# Fitting a helical minibinder to a WYL domain

A protein surface made of strands and loops poses a mixed chemical problem. Its nonpolar side chains can be covered, but any polar group buried along with them gives up water and needs a new partner. The site here, on a WYL domain-containing protein from Chloroflexota, has both: leucine, methionine and alanine lie among histidine, asparagine and glutamate. The binder is a 76-residue miniprotein with three helices.

Target sequence: MVSASEADAIIAEHKVIAVNLRWSRDGRNYRLDAAVLSLESGHMLRLRGFVGRTNRSLAVLFENTPIRKYTVHDRHRDPVSREVIRQPHKHYWDDDWQDKRVYIPDDIRTGDPNEELLDFLAECNIELNGRYLPGTFRELSMP

Starting binder: MSSKEFREFIREFVRVLLKIAGFDADDIIRVLKSIKRVIKRKDYPSSYNKILQSLIRDEVRRRRRRRRRRRRRRRR

In the starting model, the binder's first helix lays Phe9 and Phe13 against the target's Leu37 and Met44. Its second helix runs past the target's Ala18 and Asn129, and the following loop reaches His14 and Glu40.

All structures and outcomes here are computed, not measured, with each effect found by comparing how the predicted interfaces rate. Every trial mutates the best design so far, called the parent sequence, and is ranked against it.

## 1. What does F13Y + K42R do to the starting design?

Prediction: The pair ranks higher and becomes the parent sequence. In the first helix, Tyr13 keeps phenylalanine's contacts with the target's Ala35, Leu37 and Met44, and also reaches Ala18. In the loop after the second helix, Arg42 rests against the target's His14 as lysine did, but adds a hydrogen bond to it. Both mutations preserve the side chain's character while extending its reach. Either could explain the gain, since they arrive together.

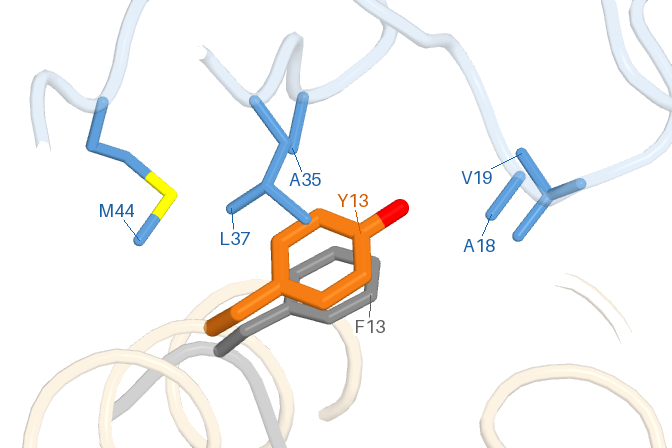
F13Y near the target's Ala18, Ala35, Leu37 and Met44, with the old side chain in gray, the new one in orange and target residues in blue. In every panel, a dashed line is a polar contact in that particular model; the discussion ignores those that don't recur across predictions.

## 2. How does L17N fare in the first helix?

Prediction: The ranking is about the same, so the parent sequence stays. Like leucine, Asn17 touches the target's Val19, and its amide adds a hydrogen bond to the backbone of the target's Ala35. Elsewhere, the binder's Ser34 loses a hydrogen bond to the target's Asn129 backbone. The gains and losses may simply balance.

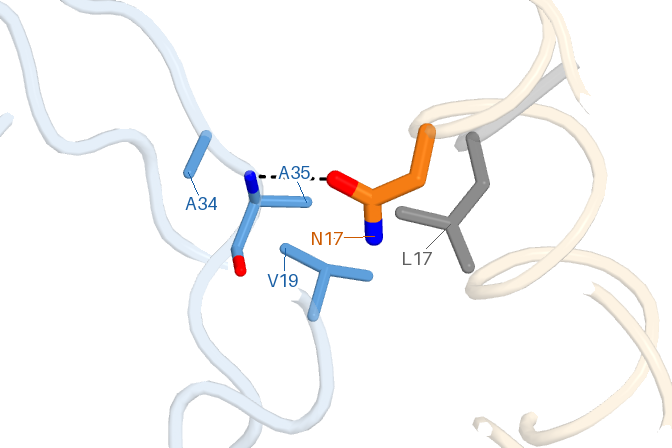
L17N beside the target's Val19, Ala34 and Ala35.

## 3. What happens with F9W + V38P, one mutation in each of the first two helices?

Prediction: This variant ranks far lower and is dropped. The model cannot place it on the target with any certainty. In the parent sequence, Phe9 sits against the target's Leu37, Ser38, Gly42, His43 and Met44, while Val38 meets Val16 and Asn129. Tryptophan may be too large for the first spot, and proline, lacking a backbone NH, may disrupt the helix at the second. The trial cannot separate these explanations.

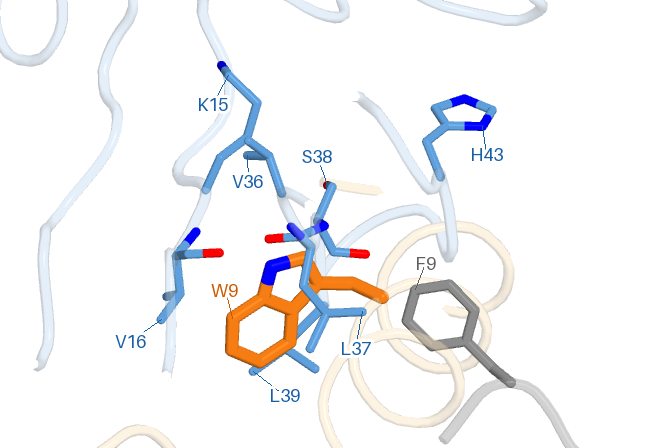
F9W, overlaid on the parent sequence's pose, near target residues including Val16, Leu37, Leu39 and His43.

## 4. What is the effect of R70S in the third helix?

Prediction: The design holds roughly level, and the parent sequence is kept. Neither arginine nor serine makes a lasting contact with the target here, which probably explains why removing the positive charge matters so little.

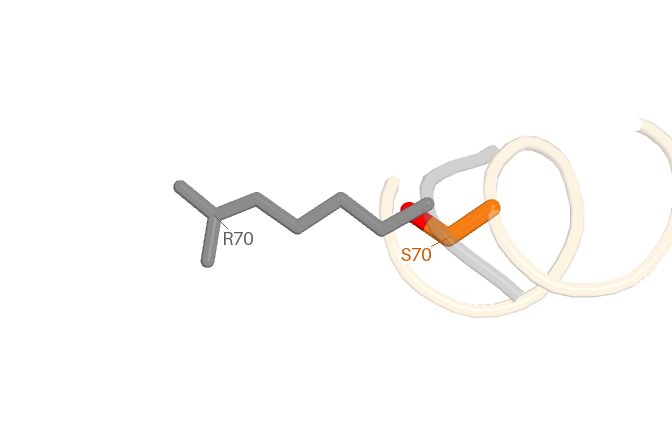
R70S, with no target residue close enough to draw.

## 5. Where does A21D + S34A rank?

Prediction: It lands about even with the parent sequence, which stays. Binder position 21, in a loop, does not engage the target as either residue. In the second helix, Ala34 loses serine's side-chain hydrogen bonding to the target's Asn129 but keeps the bond made by its own backbone. The hydroxyl appears dispensable, perhaps because water is an equally good partner for it.

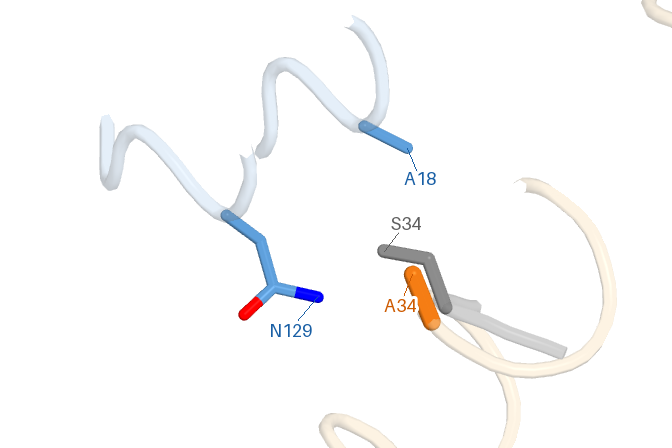
S34A with the target's Ala18 and Asn129.

## 6. How does the second helix respond to V31W?

Prediction: The mutation ranks far lower and is discarded. Val31 only grazes the target's Ala18 and Val19, whereas tryptophan presses against Ala18 and Leu37. Meanwhile, the binder's Tyr13 loses Ala18, and its Leu17 and Ile20 lose contacts too. The large ring probably crowds the interface and displaces its neighbors.

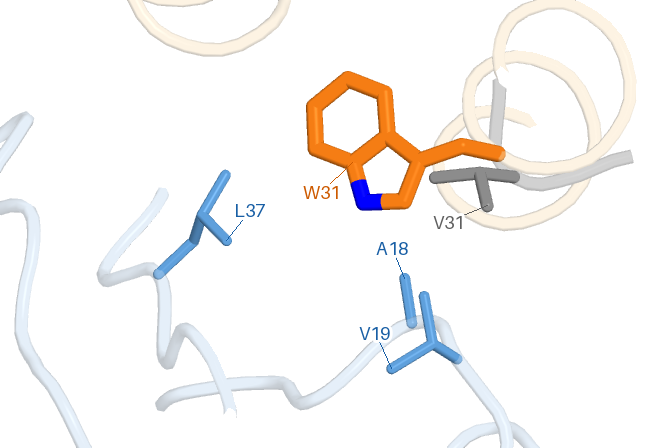
V31W among the target's Ala18, Val19 and Leu37.

## 7. What does M1Y do at the binder's N-terminus?

Prediction: It ranks lower, leaving the parent sequence in place. Met1 touches the target's Gly42, while Tyr1 spreads along the loop from Leu39 to Gly42 and hydrogen-bonds to the Leu39 backbone. Farther away, the binder's Ile20 and Phe23 lose their contacts with the target's Ala34 and Val19. The richer local contacts do not explain the drop.

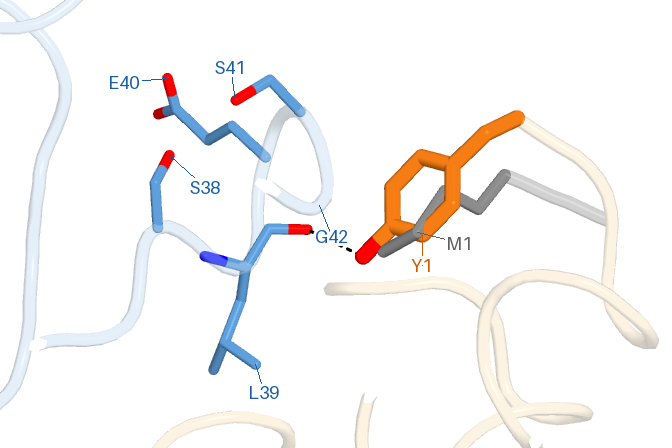
M1Y alongside the target's Ser38, Leu39, Glu40, Ser41 and Gly42.

## 8. What follows from F6A, early in the first helix?

Prediction: The design ranks lower, and the mutation is set aside. Phe6 merely brushes the target's Leu39, and alanine loses that touch. The binder's Ile35 also parts from the target's Ala18 and Leu39. This suggests that the ring has a supporting role, holding other binder residues where they can meet the target.

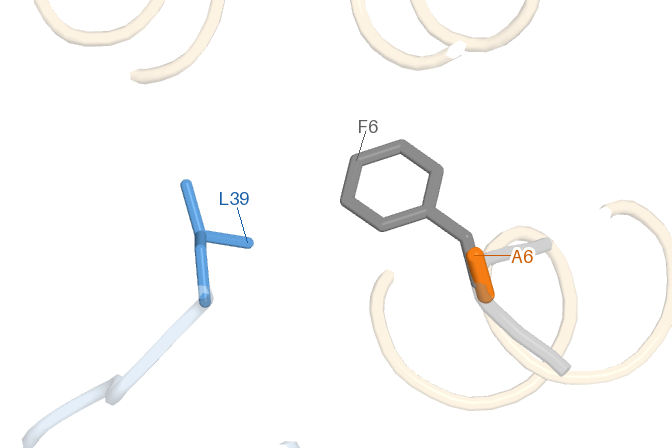
F6A near the target's Leu39.

## 9. How does I35L compare in the second helix?

Prediction: Leucine ranks higher, and this variant becomes the parent sequence. Ile35 contacts the target's Ala18, Leu37 and Leu39, while Leu35 keeps Ala18 and Leu37. The binder's Met1 picks up the target's Leu39 and Ser41, and its Tyr44 hydrogen-bonds to His14, but those shifts also appear in trial 5 without benefit.

Shape may be the better explanation. Leucine is similarly hydrophobic but branches farther from the backbone, which generally suits a helix and may fit this patch more comfortably.

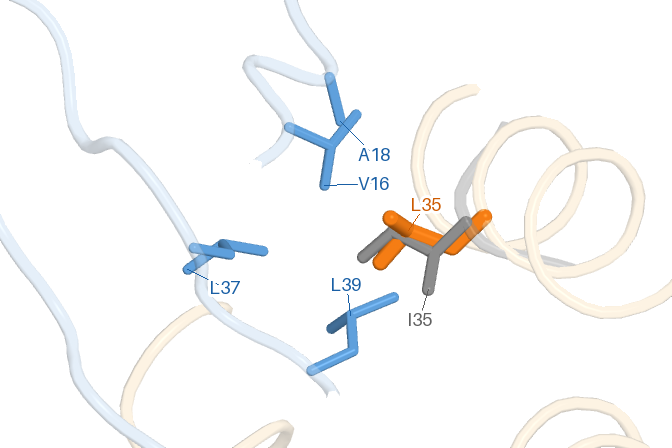
I35L with the target's Val16, Ala18, Leu37 and Leu39.

## 10. What comes of V31R + R42K?

Prediction: The combination ranks far lower and is not kept. Arg31 replaces valine's light touch with a hydrogen bond to the target's Ala18 backbone and a contact with Val19. Lys42 still lies against the target's His14, but loses arginine's hydrogen bond to it and the salt bridge to Glu127. Crowding at position 31 would fit the tryptophan result, although the polar losses at position 42 could matter as well.

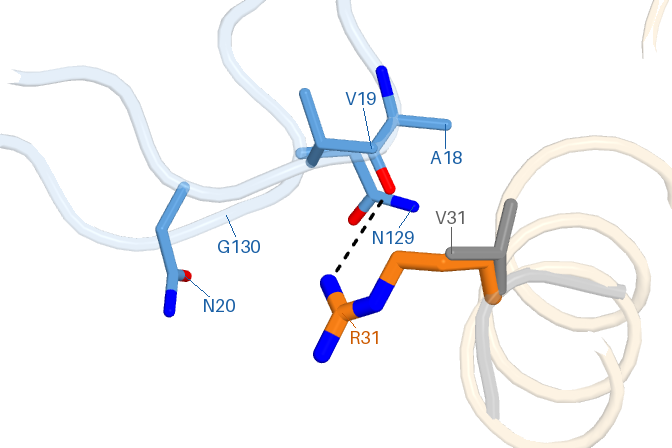
V31R near the target's Ala18, Val19, Asn20, Asn129 and Gly130.

## 11. What does R76Q do at the C-terminus?

Prediction: There is no real change in rank, so the parent sequence stands. The binder's last residue has no consistent target partner as arginine or glutamine, and its charge seems to matter little.

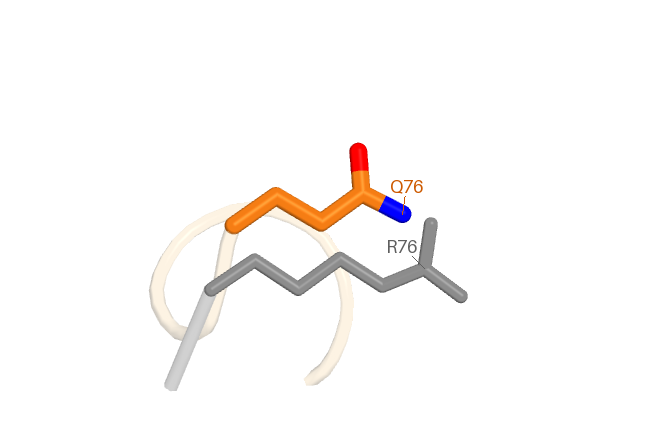
R76Q, with the old binder overlaid on the new pose and no target residue within drawing range.

## 12. How do A21D + R76Q behave together?

Prediction: They rank alongside the parent sequence and are not adopted. Both make the binder less positive, but neither position engages the target before or after. Contacts shift elsewhere, with the binder's Leu17 regaining the target's Val19, for example, to no evident advantage.

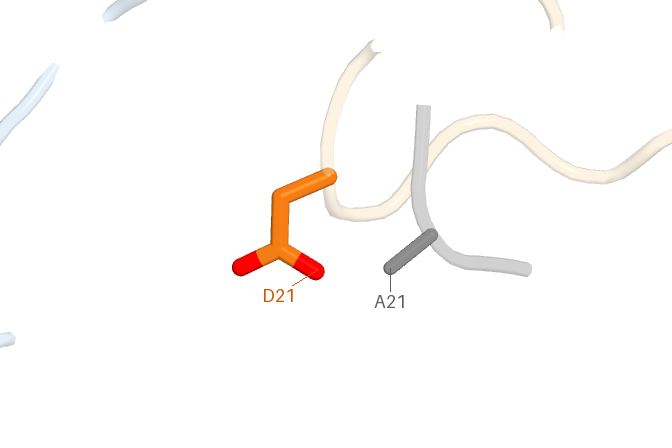
A21D, with the old binder overlaid on the new pose and no target residue near enough to show.

## 13. What is the result of F23Y + R76Q?

Prediction: The rank hardly moves, and the parent sequence remains. In the loop after the first helix, Phe23 skims the target's Val19, and tyrosine makes fuller contact with it. Gln76 stays clear of the interface.

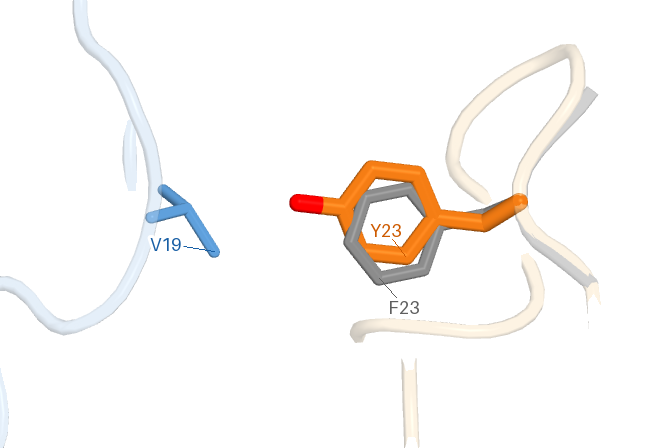
F23Y next to the target's Val19.

## 14. What does F23Y do alone?

Prediction: On its own it ranks about the same and is not carried forward. Tyr23 again settles against the target's Val19 more fully than phenylalanine does. This makes it unlikely that R76Q masks a benefit in the previous trial. Either ring seems acceptable here.

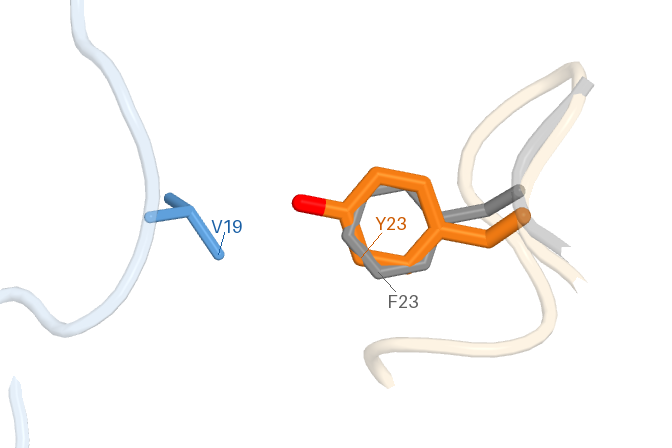
The single mutation F23Y with the target's Val19.

## 15. How does L35R fare in the second helix?

Prediction: Arginine ranks far lower, so the parent sequence keeps its leucine. Leu35 covers the target's Ala18 and Leu37, but with arginine the model finds no reliable arrangement of the complex. Burying a long, charged side chain against these nonpolar residues is probably costly, because they offer nothing to replace the water it loses.

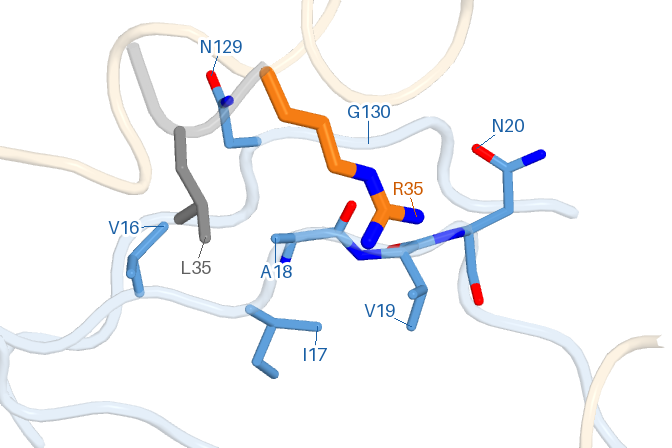
L35R, overlaid on the parent sequence's pose, near target residues including Val16, Ala18, Val19 and Asn129.

## 16. Where does E8A + R76Q leave the design?

Prediction: It stays at about the same rank, and neither mutation is kept. Glu8 is next to Phe9 in the first helix, yet neither it nor its alanine replacement holds a target contact, and the same goes for position 76. A helix turns about 100 degrees per residue, so neighbors can face quite different surroundings.

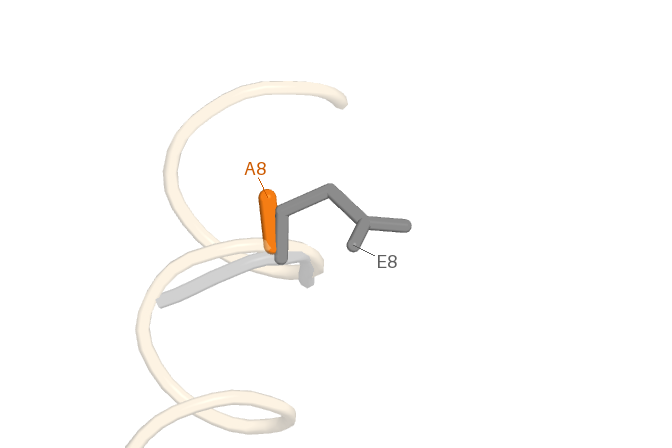
E8A, with no target residue close enough to appear.

## 17. What does V60E do in the third helix?

Prediction: The variant is roughly tied with the parent sequence, which stays. Neither valine nor glutamate forms a persistent contact with the target. Unlike at position 35, swapping a hydrophobic residue for a charged one is tolerated, probably because it happens outside the interface.

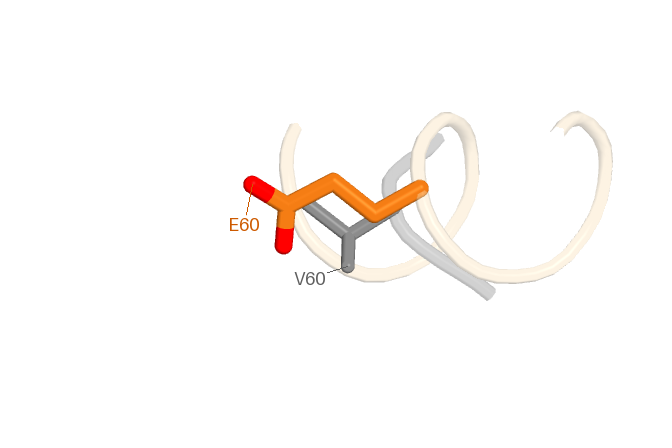
V60E, with no target residue in drawing range.

## 18. How does the second helix respond to V31A?

Prediction: Alanine ranks about level with valine, and the parent sequence is retained. Both only graze the target's Ala18 and Val19. Together with the tryptophan and arginine variants, this suggests that position 31 contributes little directly but has limited room.

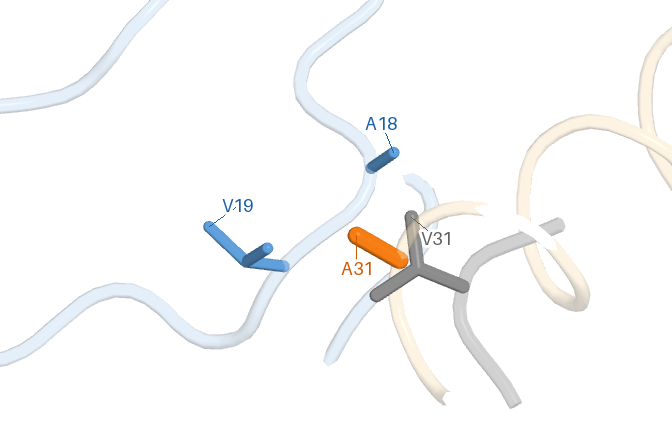
V31A beside the target's Ala18 and Val19.

## What this target wants from a binder

The best design comes from trial 9 and carries F13Y + K42R + I35L. It ranks far higher than the starting design and has a confidently modelled interface, though whether it really binds is unknown.

Final binder: MSSKEFREFIREYVRVLLKIAGFDADDIIRVLKSLKRVIKRRDYPSSYNKILQSLIRDEVRRRRRRRRRRRRRRRR

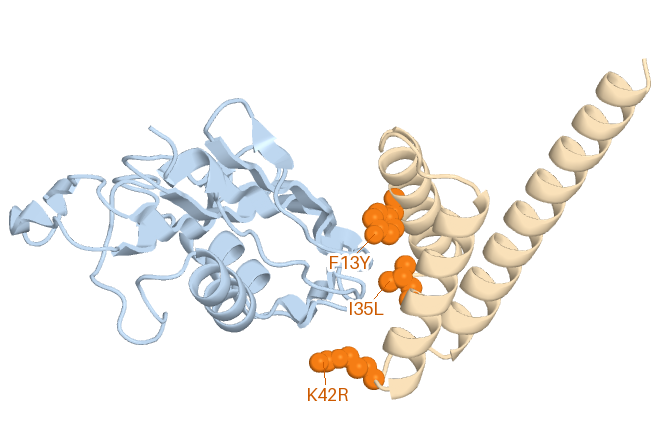
The final complex, with the target in pale blue, the binder in pale orange and the side chains that differ from the start as orange spheres.

The predictions favor a hydrophobic center around the target's Leu37. The binder's Phe9 and Tyr13 cover it and Met44 with aromatic rings, while Leu35 covers it and Ala18. Position 35 has the clearest evidence, with leucine ranking above isoleucine and arginine far below leucine. Around this center, the models prefer Phe6 to alanine and Met1 to tyrosine, and accept valine or alanine at position 31.

Polar partners complete the modelled interface. The binder's Arg41 and Arg42 form salt bridges with the target's Glu127, and Arg42 and Tyr44 hydrogen-bond to His14. The target's Asn129 meets the binder's Ser34, Val38 and Arg41, although the serine hydroxyl appears optional. The changes tried at binder positions 8, 21, 60, 70 and 76 make little difference.

The predictions argue against bulk at position 31, charge at position 35, and the pairing of tryptophan at 9 with proline at 38. They favor side chains that fit the available space and match its polarity, even over alternatives that touch more of the target.